FeoA is a small protein of the bacterial ferrous iron transport system. The site considered here spans several of its strands and the neighbouring loops, together with the proline- and threonine-rich tail at its C-terminus. The binder is an antibody Fv. All structures and binding effects described here are computed predictions, and none has been measured.

Target sequence: MPNNVCLLSDLTPGDSAIITSISEEAPDAVRRRLNDLGFAPGTPITMTRRAPMGDPSMFRLRDYNICLRKSEAQQLHVTTPTSP

Starting design: VH: DVQLQESGPSLVKPSQTLSLTCSVTGDSVSFGKWSWIRKFPGNRLEYMGYVSNTGKTAYNPSLKSRISITRDTSKNQYYLDLNSVTTEDTATYYCANGLLLYWGQGTLVTVSA VL: DIVLTQSPATLSVTPGNSVSLSCRASQSAGVGLHWYQQKSHESPRLLIKAAKYRDSGIPSRFSGSGSGTDFTLSINSVETEDFGMYFCQQFNSWPPTFGGGTKLEIK

In silico complex, binder last:
Amino acid sequence: MPNNVCLLSDLTPGDSAIITSISEEAPDAVRRRLNDLGFAPGTPITMTRRAPMGDPSMFRLRDYNICLRKSEAQQLHVTTPTSP
Amino acid sequence: DVQLQESGPSLVKPSQTLSLTCSVTGDSVSFGKWSWIRKFPGNRLEYMGYVSNTGKTAYNPSLKSRISITRDTSKNQYYLDLNSVTTEDTATYYCANGLLLYWGQGTLVTVSA
Amino acid sequence: DIVLTQSPATLSVTPGNSVSLSCRASQSAGVGLHWYQQKSHESPRLLIKAAKYRDSGIPSRFSGSGSGTDFTLSINSVETEDFGMYFCQQFNSWPPTFGGGTKLEIK
């Protein structure tokens, strides 16, 4: 596995990150939707909650909230602040 | 649109507890992590720690046992308590969000007899 | 702790010239590094996120590059409002740490 396996789907509620890339393997429809929703490299994002069934997850971007399913969120690479 | 503002005393005597408040507008302390940072005379910056959306905390090992960071979600505030201060704790104290993208204006706290 | 070493400590430049500021990490910080400007009596102003992404409203004359242990902040055609302190800050290893700063001053 690559050493940079931090994906947006790996975040838990309260985690924040900066998007670094969209996976080259992302299906075209998913890539298009993520771009349309504003998930661009350099964008700060906070994971706010996960639905009771474990999917989808809600993310805060700038001024709005967006739900993504794991299949979408796993296409986004992020860098996140460390914890102990 | 996110704003953070520090408040509290500017002078604290040695051995006392330094207590500061960060008031947050434009975002909620119920989401994410909320940090304290300080800048010593001579321009050295030190990350102090955070409180999370669940109330969990993490502290710089340099300060453990002396530091407490708490929050009050109903007031949208979070707090720093630093116990047993000495003159070496004189610094400008900043609150900031968890990614350190938004900082308060800072408040100078002087520890002096 | 990751020690961030910034060089030079002071950089004197004539407005209009370009400069590069170095930040070196004692161990890899990945891309988990921010650049800040801080002027006297002000809070830090975020310039560059995650090594290379300009924050909103930051002039295009600022750019960041590097990863791992070597990071550079470049300022093309320095303007008079650019003078002040510049700090790097890593968030890849606990605890987050800051560099000692580079003072950019008028020549």

Residues are numbered sequentially along each chain, not by an antibody scheme. Binder residues carry the prefix VH or VL, and residues without one belong to the target. Each mutant is made from, and compared with, the best design so far, called the incumbent.

## Mutant 1: VH L99I and VL F91M

VH L99I alters a CDR-H3 leucine that rests against Ser16, Ala17, Ile18, Pro44 and Pro81. VL F91M replaces a CDR-L3 ring lying along Thr79, Thr80 and Pro81. The mutant is predicted to bind worse, so the starting design stays. VH Ile99 retains only Ser16 and Pro81, and VL Met91 packs only against Pro81, although its backbone still bonds to that of Thr82. Contacts gained elsewhere with Arg60 and Thr82 apparently do not repay the lost packing.

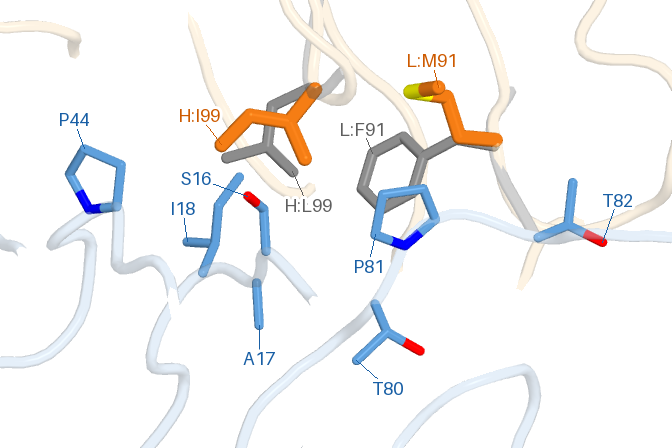
VH L99I and VL F91M near Ser16, Ile18, Pro44 and Pro81, with old side chains gray, new ones orange and target residues blue. Throughout, dashed lines are the polar contacts of just the one model drawn; the text goes by what most predictions agree on, which may be fewer bonds.

## Mutant 2: VH Y50F and VL P96Y

VH Y50F removes the hydroxyl from a CDR-H2 tyrosine that hydrogen-bonds to Ser83, while VL P96Y replaces a CDR-L3 proline with no lasting target contact. Predicted binding is better, and both changes enter the incumbent. VH Phe50 now lies against Pro84. VL Tyr96 meets Pro81 and hydrogen-bonds to the Thr82 backbone. Nearby, the VL Asn92 backbone gains a bond to Thr82, and VL Trp94 releases Thr82 and Ser83. Aromatic rings pair well with prolines, which may explain the joint gain.

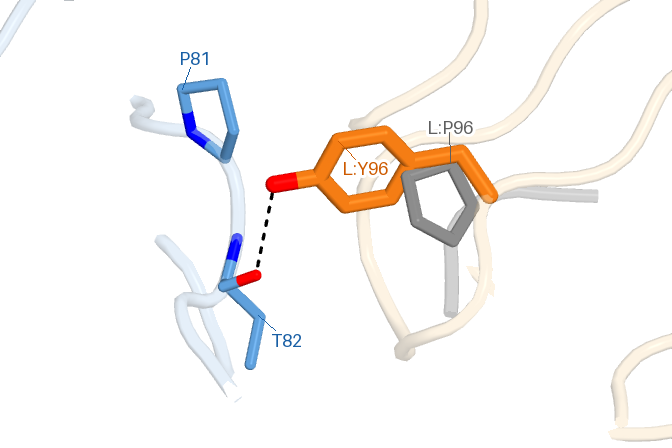
VL P96Y beside Pro81 and Thr82.

## Mutant 3: VH N53I and VL A50E

The changes are VH N53I, at a CDR-H2 asparagine lying against Gly14, and VL A50E, at a CDR-L2 alanine against Ile18. This pair is predicted to bind far worse and is dropped. No reliable complex emerges, so the new contacts are unknown. A carboxylate forced against hydrophobic Ile18 is a plausible cause, but losing the asparagine could also matter.

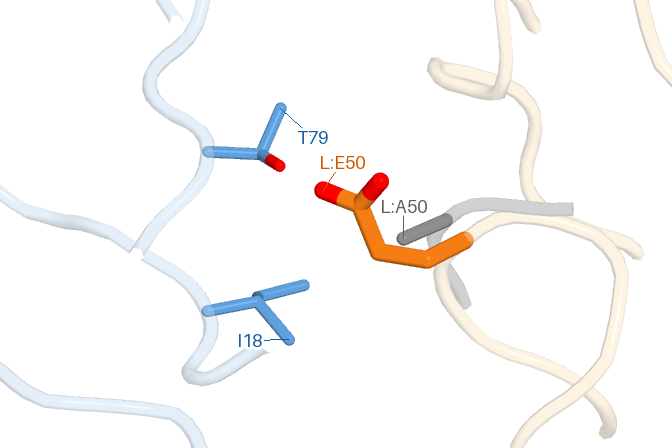
VL A50E with Ile18 and Thr79.

## Mutant 4: VH G32Y and VH A58Y

VH G32Y enlarges a CDR-H1 glycine that grazes Gly14, and VH A58Y enlarges a CDR-H2 alanine that sits against Pro84. The prediction is far worse binding, and the incumbent stands. The Fv cannot be placed on the target with confidence, perhaps because at least one position lacks room for a ring.

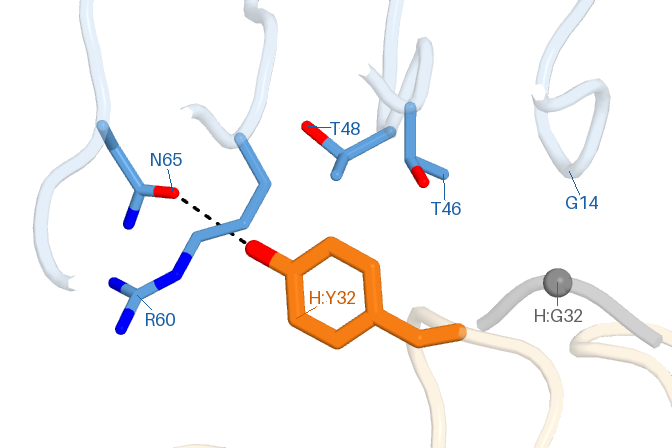
VH G32Y with Gly14, Thr46, Thr48 and Arg60.

## Mutant 5: VH D27N and VL S93T

VH D27N neutralizes a CDR-H1 aspartate that forms a salt bridge with Arg60 in the starting design but only brushes it in the incumbent. VL S93T adds a methyl group to a CDR-L3 serine in marginal contact with Thr82. Predicted to bind worse, the mutant is set aside. VH Asn27 has no persistent partner, and VL Thr93 remains marginal. Lost attraction to the positive Arg60 may be responsible.

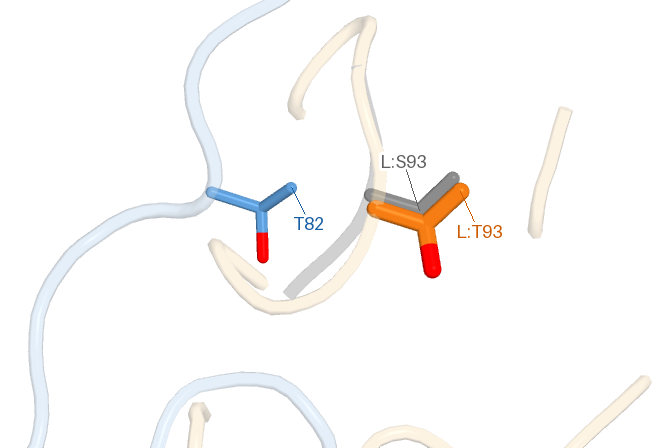
VL S93T next to Thr82.

## Mutant 6: VH G32E

VH G32E gives an acidic side chain to the CDR-H1 glycine that grazes Gly14. This mutant is predicted to bind better and becomes the incumbent. VH Glu32 hydrogen-bonds to Ser16. The gain belongs to this change alone, and probably arises because a flexible acceptor reaches a polar strand residue that glycine cannot.

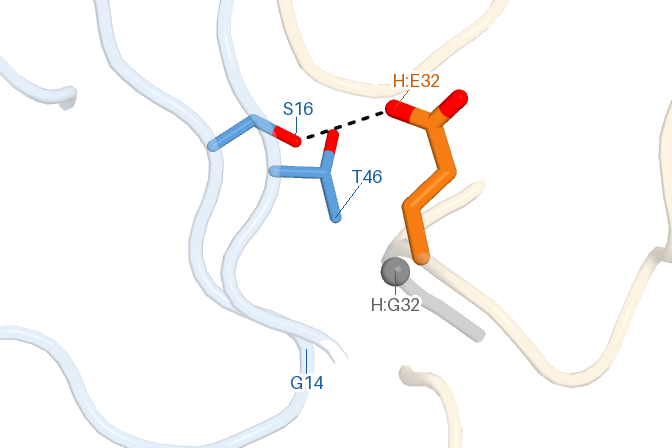
VH G32E with Gly14, Ser16 and Thr46.

## Mutant 7: VH E32G and VL Y96P

VH E32G removes the glutamate bonded to Ser16, and VL Y96P removes the tyrosine engaging Pro81 and Thr82. With both starting residues restored, predicted binding is far worse, and neither reversion is kept. VH Gly32 merely skims Gly14, and VL Pro96 makes no stable contact. VH Phe50 also loses Pro84, although VL Trp94 regains Ser83. Loosening the hold on strand and tail together likely explains the size of the loss.

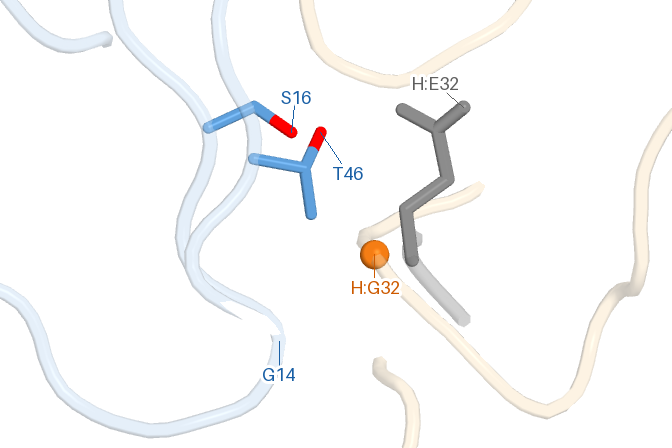
VH E32G with Gly14, Ser16 and Thr46.

## Mutant 8: VH G98N

VH G98N adds an amide side chain to a CDR-H3 glycine just within reach of Pro81. The mutant is predicted to bind about as well as the incumbent, which is retained. VH Asn98 touches Pro81 just as lightly, suggesting that it fits but finds no useful partner.

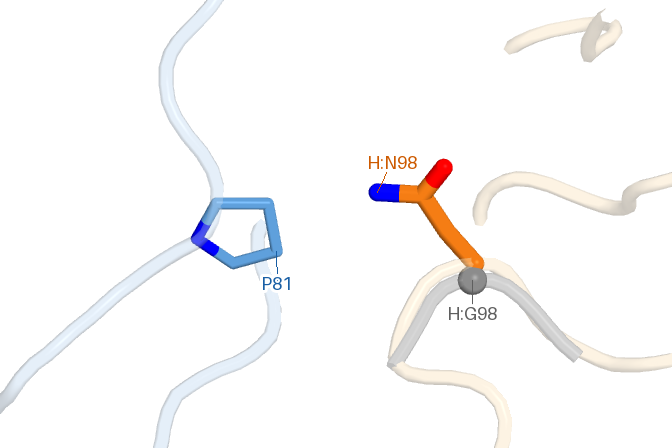
VH G98N near Pro81.

## Mutant 9: VL A29I

VL A29I enlarges a CDR-L1 alanine that scarcely reaches Asn4. Binding is predicted to be worse, so the alanine stays. VL Ile29 engages Asn4 no more firmly, while the framework residue VL Lys49 loses its packing against Pro44. The local contacts do not explain the result, though the added bulk might shift the loop.

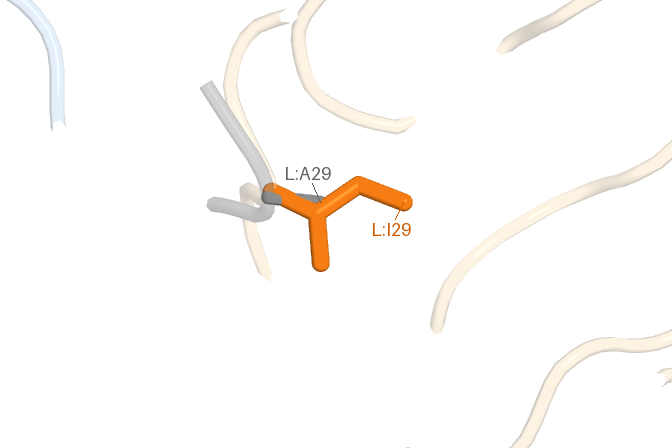
VL A29I, with no target residue close enough to be drawn.

## Mutant 10: VL F91M and VL Y96P

VL F91M replaces the ring spanning Thr79 to Pro81, and VL Y96P replaces the tyrosine on Pro81 and Thr82. The result is predicted to bind worse and is not carried forward. VL Met91 keeps Pro81 and the backbone bond to Thr82, while VL Pro96 rests on Thr82 without a hydrogen bond. Contacts around them rearrange, with VH Phe50 moving from Pro84 to Ser83. As in mutant 1, methionine seems to cover less of the tail than a flat ring does.

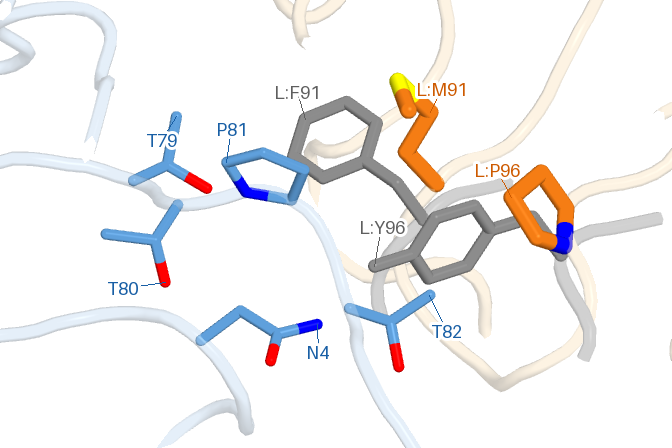
VL F91M and VL Y96P with Asn4 and Thr79 to Thr82.

## Mutant 11: VH E32Y

VH E32Y puts an aromatic ring in place of the glutamate bonded to Ser16. The mutant is predicted to bind worse, and the glutamate remains. VH Tyr32 lies against Thr46, Thr48 and Arg60, packing that appears less valuable than the polar interaction it replaces. Mutant 4 differs from this one only by VH A58Y, which implicates that change in its failure to give a reliable complex.

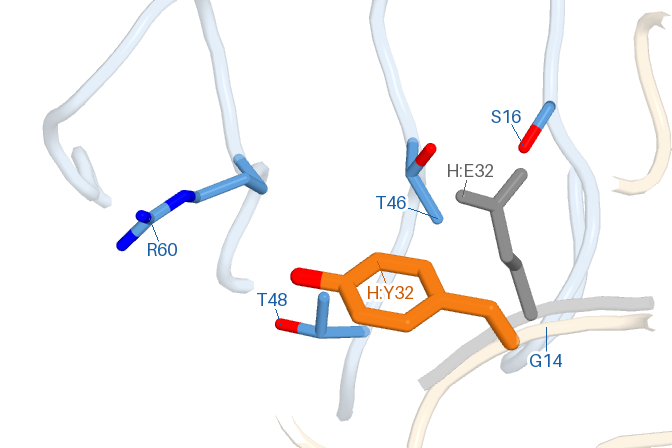
VH E32Y with Ser16, Thr46, Thr48 and Arg60.

## Mutant 12: VH L99Y

VH L99Y replaces the CDR-H3 leucine that, in the incumbent, nestles between Ser16, Ala17 and Pro81. Far worse binding is predicted, and the change is discarded. No dependable binding arrangement is found. The space between strand and tail may be too tight for a long, rigid tyrosine.

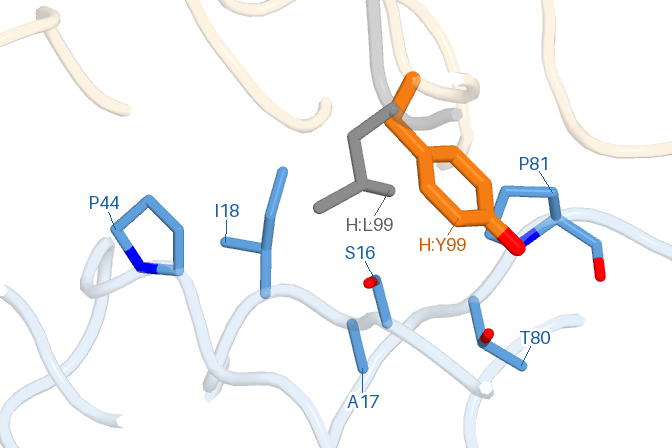
VH L99Y laid onto the incumbent's pose, with Ser16, Ala17, Ile18, Pro44 and Pro81.

## Mutant 13: VH K33F and VL F91Q

VH K33F replaces the CDR-H1 lysine that forms a salt bridge with Asp15, and VL F91Q substitutes an amide for the ring along Thr79 to Pro81. The incumbent holds, as this mutant is predicted to bind worse. VH Phe33 settles against Gly14, and VL Gln91 keeps only Pro81 and the backbone bond to Thr82. Although VH Asp27 gains contact with Arg60, the lost charge pair, the reduced packing or both probably outweigh it.

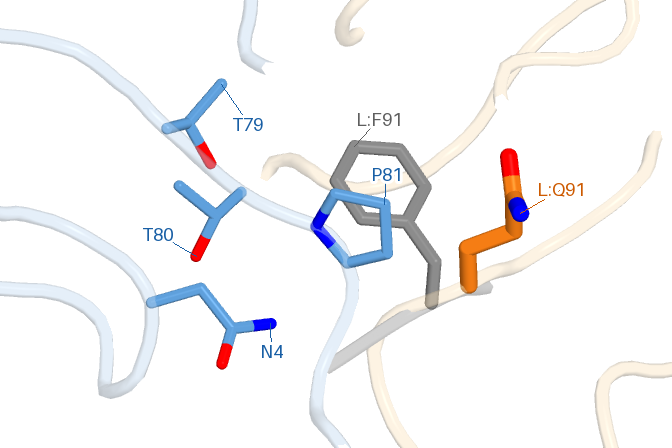
VL F91Q with Asn4, Thr79, Thr80 and Pro81.

## Mutant 14: VH F31L and VL Y53F

VH F31L trims a CDR-H1 residue that only skirts Gly14, Thr46 and Arg60. VL Y53F alters a CDR-L2 tyrosine that covers Thr20, Pro41 and Gly42 and hydrogen-bonds to the Thr20 backbone. This mutant is predicted to bind better and takes over as incumbent. VH Leu31 stays peripheral, and VL Phe53 keeps the packing without the hydrogen bond. The contacts offer no clear reason for the gain. The hydroxyl may have cost more to strip of water than its bond returned, but neither change is tested alone.

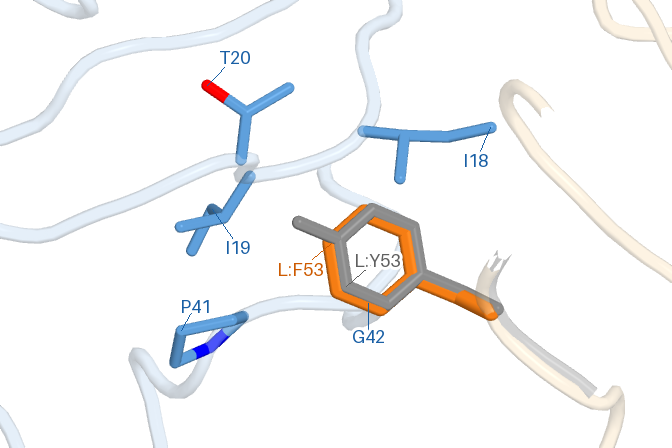
VL Y53F with Ile18, Thr20, Pro41 and Gly42.

## Mutant 15: VL A50P and VL Y96F

VL A50P replaces the alanine against Ile18, and VL Y96F takes the hydroxyl from the tyrosine that meets Pro81 and bonds to Thr82. Predicted binding is worse, so both changes are dropped. VL Pro50 only grazes Ile18 and Thr79, and VL Phe96 keeps Pro81 but not the bond. Elsewhere, VH Glu32 loses Ser16 and VL Phe91 loses Thr79 and Thr80, while VL Lys49 gains Gly42 and VL Asp55 forms a salt bridge with Arg62. The pattern suggests an unfavourable shift of the whole Fv.

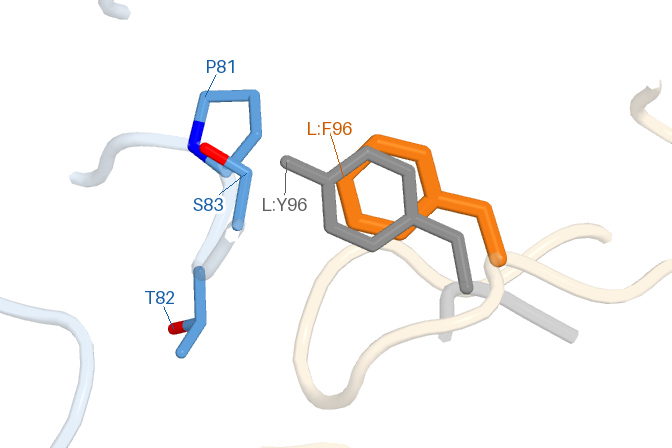
VL Y96F with Pro81, Thr82 and Ser83.

## Mutant 16: VL S56E and VL F91E

VL S56E alters a CDR-L2 serine at the edge of Arg62, and VL F91E replaces the ring along Thr79 to Pro81. The mutant is predicted to bind far worse and is rejected. It yields no trustworthy complex from which to read contacts. Burying a charge against the uncharged tail is a likely penalty, although the two changes cannot be separated.

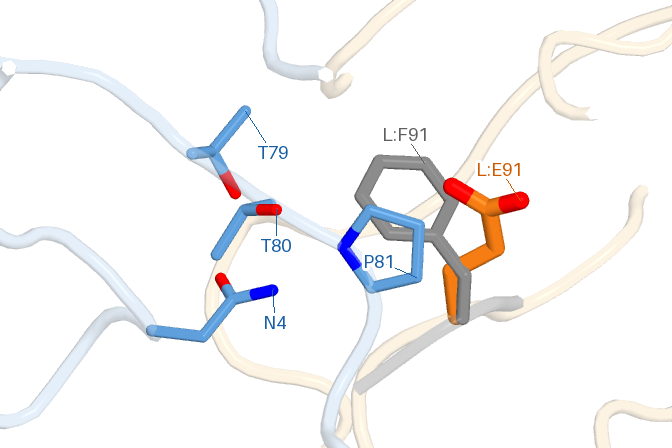
VL F91E laid onto the incumbent's pose, with Asn4, Thr79, Thr80 and Pro81.

## The resulting design

The best design is mutant 14, which carries VH F31L, VH G32E, VH Y50F, VL Y53F and VL P96Y. It is predicted to bind far better than the starting design, and its interface is modelled with confidence.

Final design: VH: DVQLQESGPSLVKPSQTLSLTCSVTGDSVSLEKWSWIRKFPGNRLEYMGFVSNTGKTAYNPSLKSRISITRDTSKNQYYLDLNSVTTEDTATYYCANGLLLYWGQGTLVTVSA VL: DIVLTQSPATLSVTPGNSVSLSCRASQSAGVGLHWYQQKSHESPRLLIKAAKFRDSGIPSRFSGSGSGTDFTLSINSVETEDFGMYFCQQFNSWPYTFGGGTKLEIK

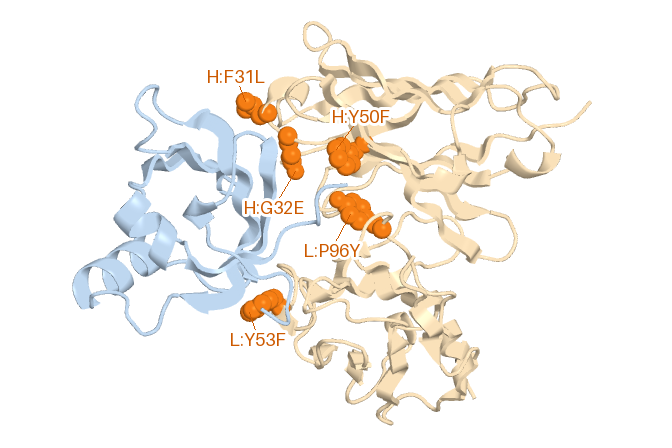
The whole final complex, with the target pale blue, the binder pale orange and side chains that differ from the start as orange spheres.

The predictions favour a binder that surrounds the FeoA tail with aromatic rings: VL Phe91 along Thr79 to Pro81, VL Tyr96 on Pro81 with a hydrogen bond to the Thr82 backbone, and VH Phe50 and VL Trp94 on Pro84. Between tail and strand, leucine appears to suit VH position 99 best of the residues tried. A small VL Ala50 against Ile18 and a VL Phe53 ring over Thr20, Pro41 and Gly42 extend this packing. In CDR-H1, the preference is for matched polar partners, with VH Glu32 at Ser16, VH Lys33 at Asp15 and VH Asp27 at Arg60.

The predictions argue against tyrosine at VH positions 32, 58 and 99 and against isoleucine at VL position 29. On the less certain evidence of paired changes, they also discourage giving up the ring at VL position 91, the tyrosine at VL position 96 or the CDR-H1 charges, and placing an acid where the binder packs against Ile18 or the tail.